# Reshaping a nanobody against a CdiI domain

The target was a CdiI C-terminal domain-containing protein from Actinomycetes, possibly just one domain of it, and the binder was a 126-residue nanobody.

Target sequence: MDLIFWTVADYSRSWERALRELEASDNSTSCLISSITDPETANFIFCWPIYREGESVHVQNSIIFLDGLEEEFNPQEPWRYVEARSLVDEDGNQISEWSTTVSEVRRFRESIGGQ

Starting nanobody: QVQLQESGGGLVMTGGSLRLSCAVSGRNIFLQAAAWFRQAPGKEREFVSGMLVRGRRTYSADSVKDRFTISRDKTKNTVYLQMNSLKPEDTAVYYCAAIVRVPRSFGQLEEFKLYWGQGTQVTVSS

Modelled complex:
Amino acid sequence: MDLIFWTVADYSRSWERALRELEASDNSTSCLISSITDPETANFIFCWPIYREGESVHVQNSIIFLDGLEEEFNPQEPWRYVEARSLVDEDGNQISEWSTTVSEVRRFRESIGGQ
Amino acid sequence: QVQLQESGGGLVMTGGSLRLSCAVSGRNIFLQAAAWFRQAPGKEREFVSGMLVRGRRTYSADSVKDRFTISRDKTKNTVYLQMNSLKPEDTAVYYCAAIVRVPRSFGQLEEFKLYWGQGTQVTVSS
């Protein structure tokens, strides 16, 4: 987590917003920015895509490539930039994934949002 | 520990071509992204071309997109920049950067780390 551009409070507000996005539907996608530098000079943002499938939630590790975007990066809606869920990358390597439940995610969101 | 080593720079005439290489060395290297940057004297470092493994996407700056191509050889863990139709304004030190997946102590979520090479000089003469 890079703290030069965003404070801990900035990450917490961004995460609370992103976790709220998972409640939009039973098959929603969101993304937590895990490390961000100044988007005007940065080339990569590190993130955790979050894929909801009913009561199941799957979390992966990924990168948003800022120089590849057709429009200015919007850090308030990072879920717009994530790939569809896949279990294997284009090199044939398994994509590491952690799974949990909607109720566990809601509990976590309440723990950061209640500050 | 991951190390990046660029090679293939040098002096070339306007209109010529060069291929830069970036060898990524280390144990259990799983490349996630790579990019080339350049810095001319007195200027800020700028993006040249990049690739993402996931989605097999490549990107290039507008100033080079029809002339430069990023690629890689995954068996050699080497990233390339093919530079064609070189111009004097392409003169710079070229740096590779790579994002790799590294092992974590508790095993479930990987950590991605960004590494930079030392740079290789490209000089394009008229």

Residues are numbered sequentially along each chain, not by an antibody scheme. Every structure, gain, loss and tie described here was computed rather than measured.

The starting design straddled target strands and their neighboring loops. Its CDR3 residues Ile99 and Phe112 lay on a greasy patch formed by target Phe44, Phe46 and Ile63, while its Phe47, Leu52 and Tyr59 surrounded target Phe65. From CDR2, Arg54 hydrogen-bonded to target Tyr51, Gln60 and the Ala84 backbone, and Arg57 paired with target Glu83. Framework residues Arg72 and Lys74 formed salt bridges with target Asp91. Each variant was made from the best design so far, called the working design.

1. With R54I/I99V, the complex was predicted to be more loosely bound. Ile54 still touched target Ile95 but had none of arginine's hydrogen bonds, and the shorter Val99 no longer reached target Phe46. Either loss could have mattered.

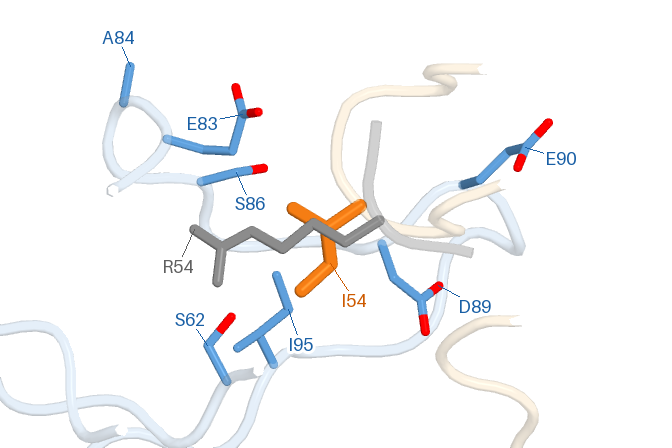
R54I near target Glu83, Ala84 and Ile95, with the old side chain in gray, the new in orange and target residues in blue. Here and below, any dashes link polar atoms that lie close in one sampled model; the text follows the consensus of the predictions, so the two can differ.

2. The F30Y/R54N variant was expected to bind far more weakly than the working design. It had no reliable pose, so the fate of CDR1 residue 30, previously against target Asn93, was unknown. Asparagine at 54 is polar, but may have been too short to replace arginine.

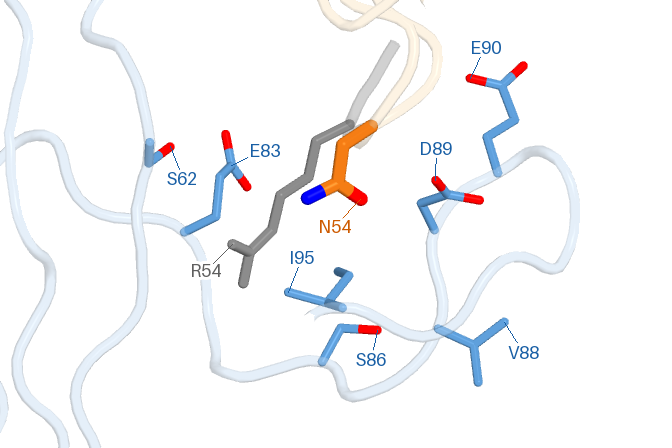
R54N with target Glu83, Asp89, Glu90 and Ile95.

3. In the G50W variant, predicted recognition of the target improved. Gly50 in CDR2 had only grazed target Phe65. Trp50 packed against that ring, taking over from the binder's Phe47 and Tyr59, and hydrogen-bonded to the backbone of target Asp67. An indole offers both a broad surface and an NH donor, which plausibly suited an aromatic residue beside accessible backbone. G50W joined the working design.

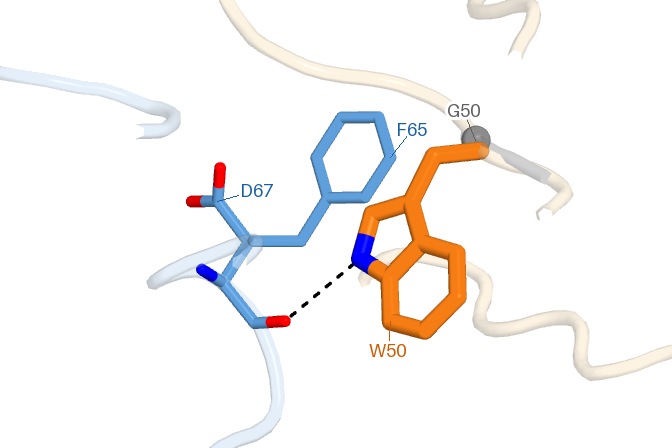
G50W beside target Phe65 and Asp67.

4. On this prediction, R54H would make binding much weaker. His54 kept the contact with target Ile95 but lost the hydrogen bonds to Gln60 and the Ala84 backbone. The binder's neighboring Val53 and Gly55 also let go of target Asp91 and Glu90. This single change suggested that arginine's reach and charge helped seat the whole CDR2 tip.

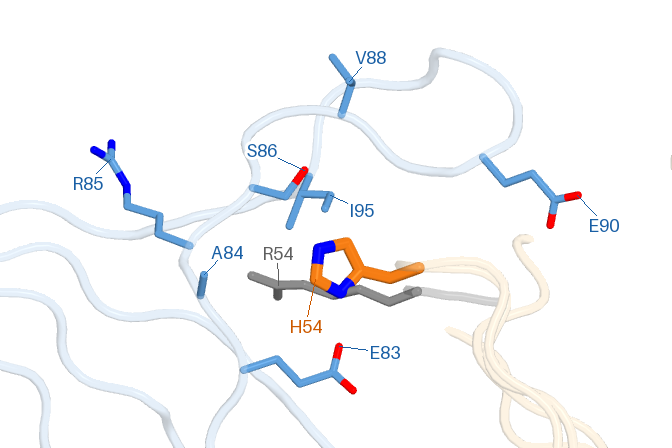
R54H among target Glu83, Ala84, Glu90 and Ile95.

5. With I99D/F112N, the modelled complex seemed far more loosely bound, and no dependable pose emerged. Both original side chains had covered target Phe46 and Ile63. Burying a charge and an amide there would probably cost water interactions that the hydrophobic patch could not repay.

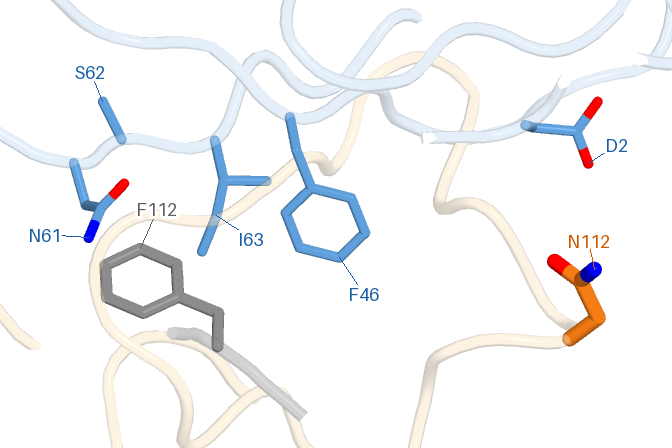
F112N, with the variant laid onto the earlier design's pose, near target Phe46, Asn61, Ser62 and Ile63.

6. The W50M/R57K variant was predicted to show much weaker binding than the working design. Met50 still lay on target Phe65 but could not supply tryptophan's hydrogen bond to the Asp67 backbone, although the binder's Tyr59 picked one up. Lys57 preserved the salt bridge to target Glu83. Losing the indole seemed the likelier cause, but the changes were not separated.

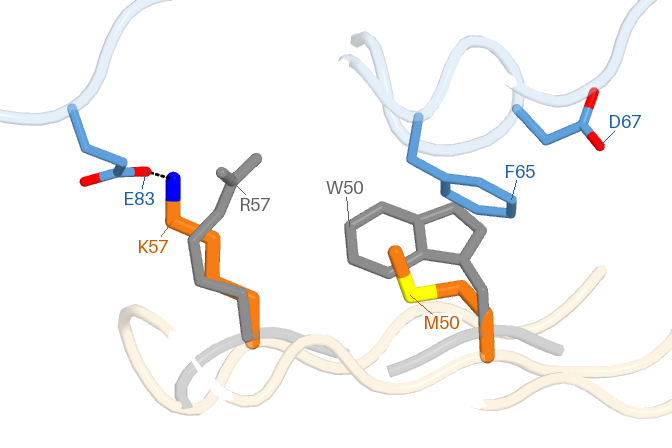
W50M/R57K with target Phe65, Asp67 and Glu83.

7. In the R104T/L109F variant, computed recognition was about equal to that of the working design. Neither arginine nor threonine at CDR3 position 104 held a steady contact, and Phe109 rested on target Trp48 as leucine had. Exchanging one hydrophobic side chain for another apparently mattered little here, and neither change was kept.

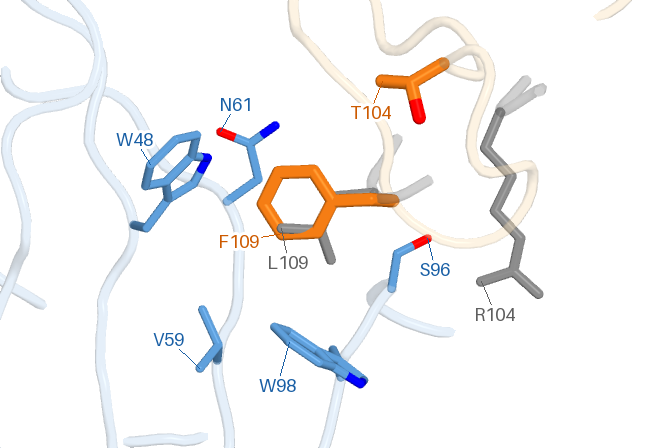
L109F/R104T with target Trp48, Val59, Asn61 and Trp98.

8. F112Y/L114N would, by prediction, make binding much weaker. Tyr112 retained phenylalanine's packing and added a hydrogen bond to the backbone of target Asn61, while Asn114 stayed against target Phe44 as leucine had. The contacts alone did not explain the drop, though placing polar groups on a greasy surface may have been costly.

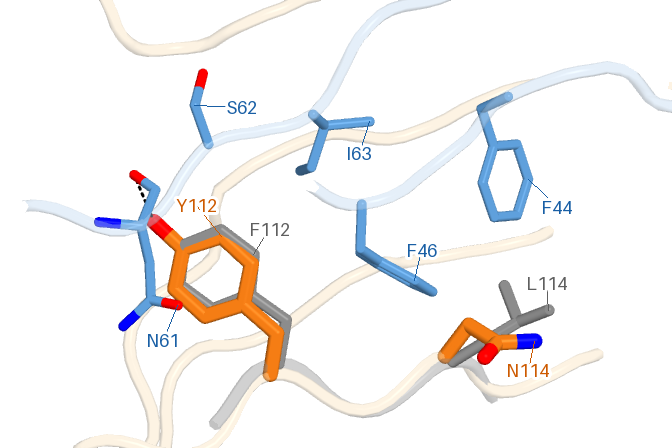
F112Y/L114N against target Phe44, Phe46, Asn61 and Ile63.

9. With R54K/Y59Q, the complex was computed to be far more loosely bound, and its pose was uncertain. Lysine kept the positive charge but lacked arginine's fan of hydrogen-bond donors. Glutamine removed a ring that had rested on target Asp67 and Gly68. The blame could not be divided between them.

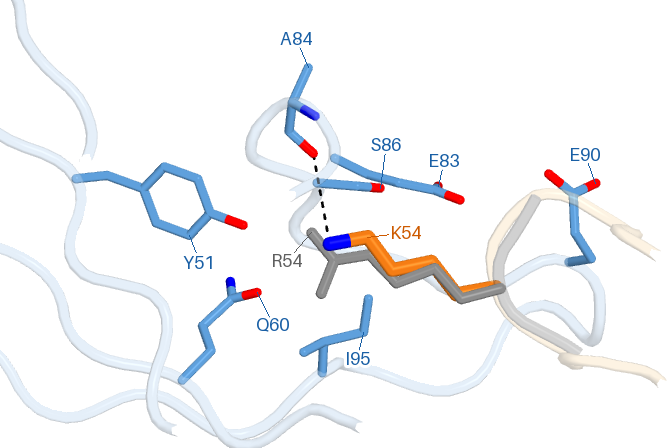
R54K near target Tyr51, Gln60, Glu83 and Ala84.

10. The R101T/F112V variant was expected to bind more weakly than the working design. Arg101 in CDR3 had only brushed the target, and Thr101 made no lasting contact. Val112 held target Phe46 and Asn61 but lost Ser62 and Ile63, and the binder's Ile99 slipped off Phe46. Valine may have been too small to fill the space.

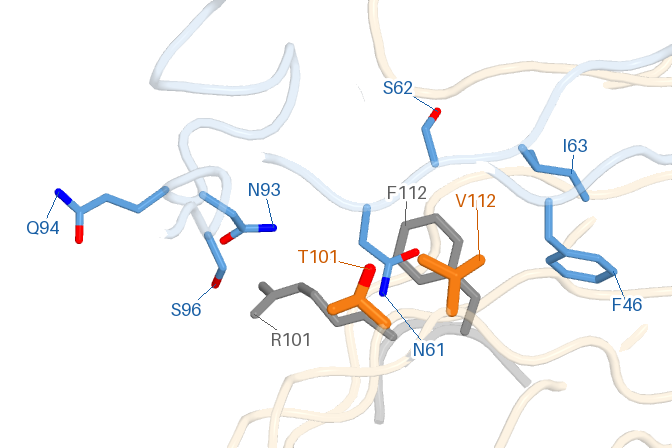
F112V/R101T with target Phe46, Asn61, Ile63 and Gln94.

11. In the R54Y/G55S variant, predicted recognition was far poorer. Tyr54 gave up arginine's bonds to target Gln60 and Ala84, instead lying against Asp89 and making a backbone hydrogen bond with Glu90. Ser55 barely met target Glu90, to which glycine's backbone had been bonded. The new arrangement seemed a poor substitute.

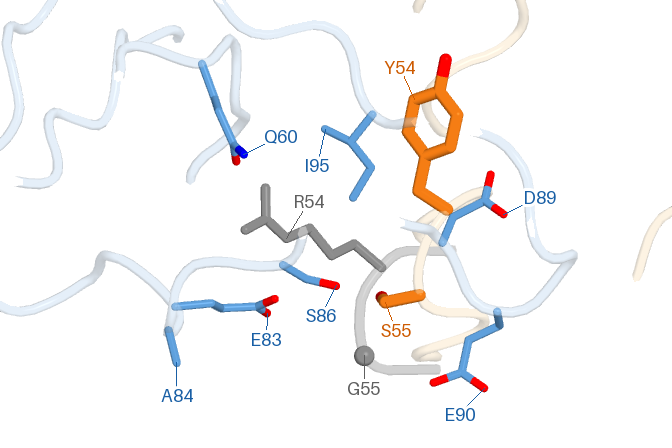
R54Y/G55S among target Gln60, Ala84, Asp89 and Glu90.

12. On this prediction, R54W/E110A would weaken binding greatly. Trp54 also moved to target Asp89, and the binder's Gly55 and Arg56 lost their hydrogen bonds to Glu90. In CDR3, Ala110 kept its backbone bond to target Asn61 but lost glutamate's bond to Ser96. Polar anchors thus disappeared from both loops.

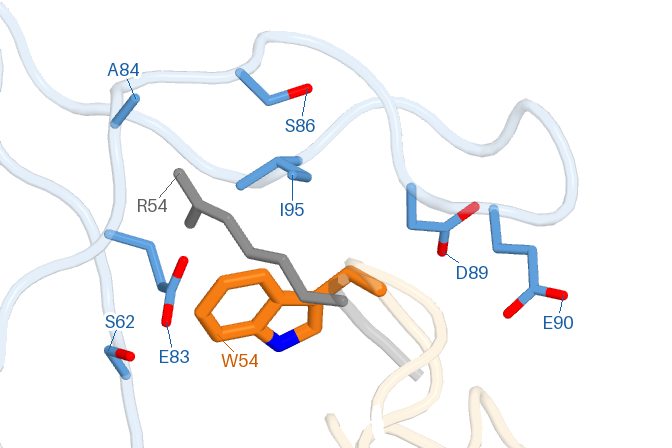
R54W near target Glu83, Ala84, Asp89 and Glu90.

13. With R54Y alone, the predicted complex seemed more loosely bound. Tyr54 again rested on target Asp89 without arginine's hydrogen bonds, and the binder's Gly55 lost its link to Glu90. The decline was milder than with R54Y/G55S, suggesting that serine at 55 had carried a cost of its own.

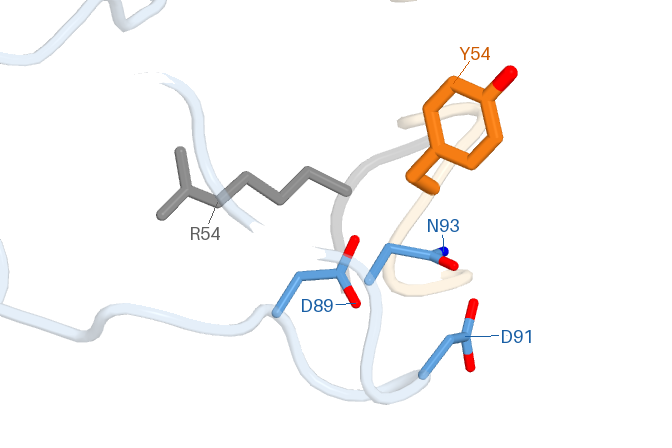
R54Y, with the old binder laid onto the new pose, beside target Asp89, Asp91 and Asn93.

14. The F30V/F112W variant was predicted to bind about on par with the working design. Val30 still reached target Asn93. Trp112 covered target Asn61, Ser62 and Ile63 but left Phe46, while the binder's Arg101 gained a hydrogen bond to the Gln94 backbone. A larger hydrophobic ring seemed tolerable in this pairing, but neither change was carried forward.

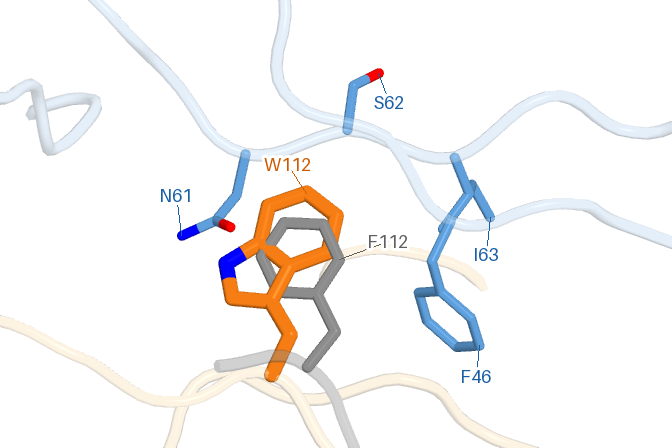
F112W against target Phe46, Asn61, Ser62 and Ile63.

15. In the G55Q/L109H variant, modelled recognition was much poorer. Gln55 traded glycine's backbone bond to target Glu90 for a bond to Glu83, and the binder's Arg54 lost its hold on the Ala84 backbone. His109 left target Trp48 and only grazed Trp98. A crowded CDR2 tip, lost hydrophobic packing or both could have been responsible.

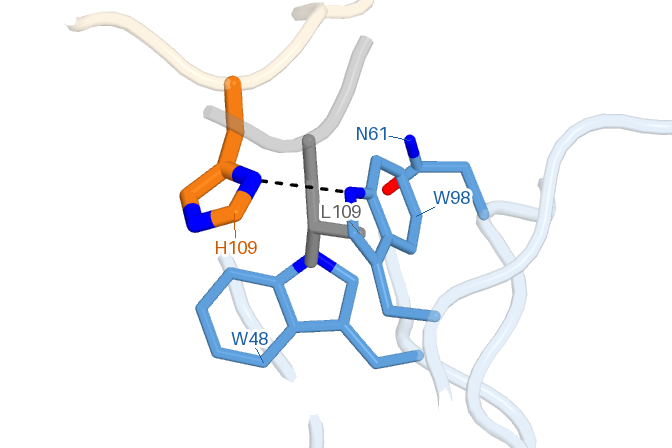
L109H near target Trp48, Asn61 and Trp98.

16. V53Y was predicted to make binding far weaker. Val53 had nestled against target Asp89 and Asp91, whereas Tyr53 found no stable contact. The binder's Arg56 and Lys74 gained salt bridges but lost their hydrogen bonds to the backbone of that target loop. The ring was probably too bulky for a close fit.

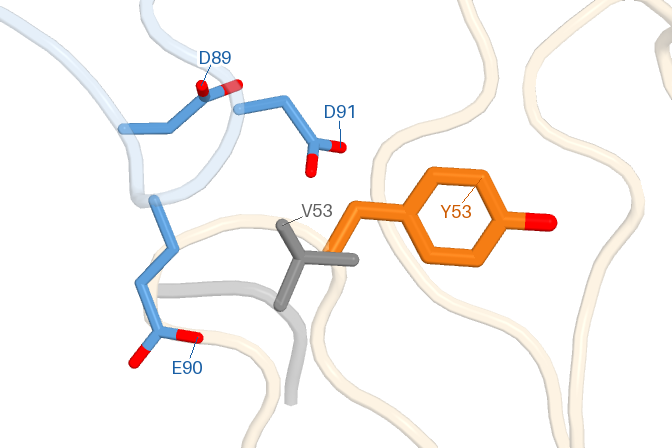
V53Y beside target Asp89, Glu90 and Asp91.

17. With A34G/F112L, the complex was predicted to be more tightly bound. Gly34 in CDR1 only skimmed target Phe65, like alanine before it. Leu112 kept target Phe46, Asn61 and Ser62 but released Ile63. The binder's Arg101 gained a salt bridge to target Asp89 and a bond to the Gln94 backbone, and its Leu109 reached Asn61. The smaller residues may have let CDR3 settle differently, though neither could be credited alone. Both were kept.

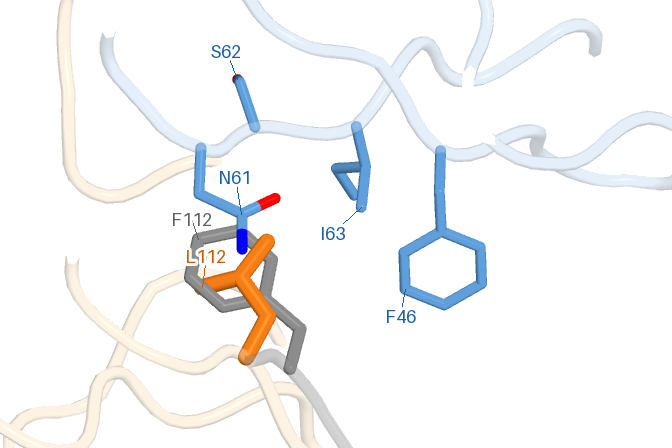
F112L with target Phe46, Asn61, Ser62 and Ile63.

The best design overall was therefore A34G/G50W/F112L, which had a confidently modelled interface and was predicted to bind far better than the start.

Final nanobody: QVQLQESGGGLVMTGGSLRLSCAVSGRNIFLQAGAWFRQAPGKEREFVSWMLVRGRRTYSADSVKDRFTISRDKTKNTVYLQMNSLKPEDTAVYYCAAIVRVPRSFGQLEELKLYWGQGTQVTVSS

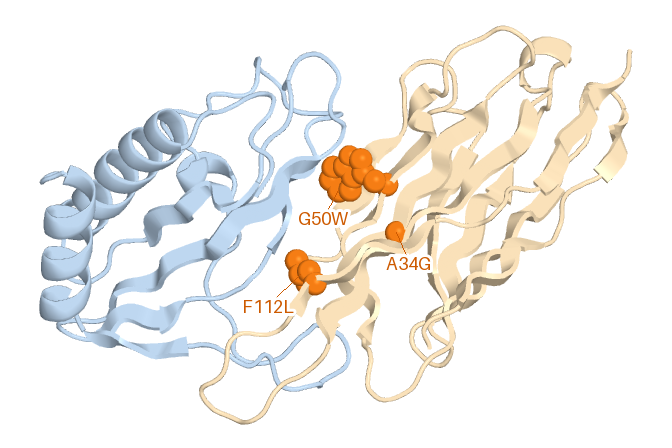
The whole final complex, with the target in pale blue, the binder in pale orange and side chains that differ from the start as orange spheres.

For this target, the predictions favored hydrophobic cover on the strands and well-placed polar groups along the loops. The binder's Trp50 suited target Phe65 and the Asp67 backbone. Its Ile99, Leu112 and Leu114 covered target Ile63, Phe46 and Phe44, with leucine at 112 favored in the company of Gly34. Position 109 accepted leucine or phenylalanine.

On the polar side, the predictions favored Arg54 for its bonds to target Gln60 and Ala84, with a compact Val53 and Gly55 on either side. The binder's Arg57, Arg72 and Arg101 matched target Glu83, Asp91 and Asp89, and its Glu110 held Asn61 and Ser96. They argued against replacing Arg54, adding bulk at 53 or 55, or putting polar side chains on the hydrophobic patch, although that last warning rested on paired changes.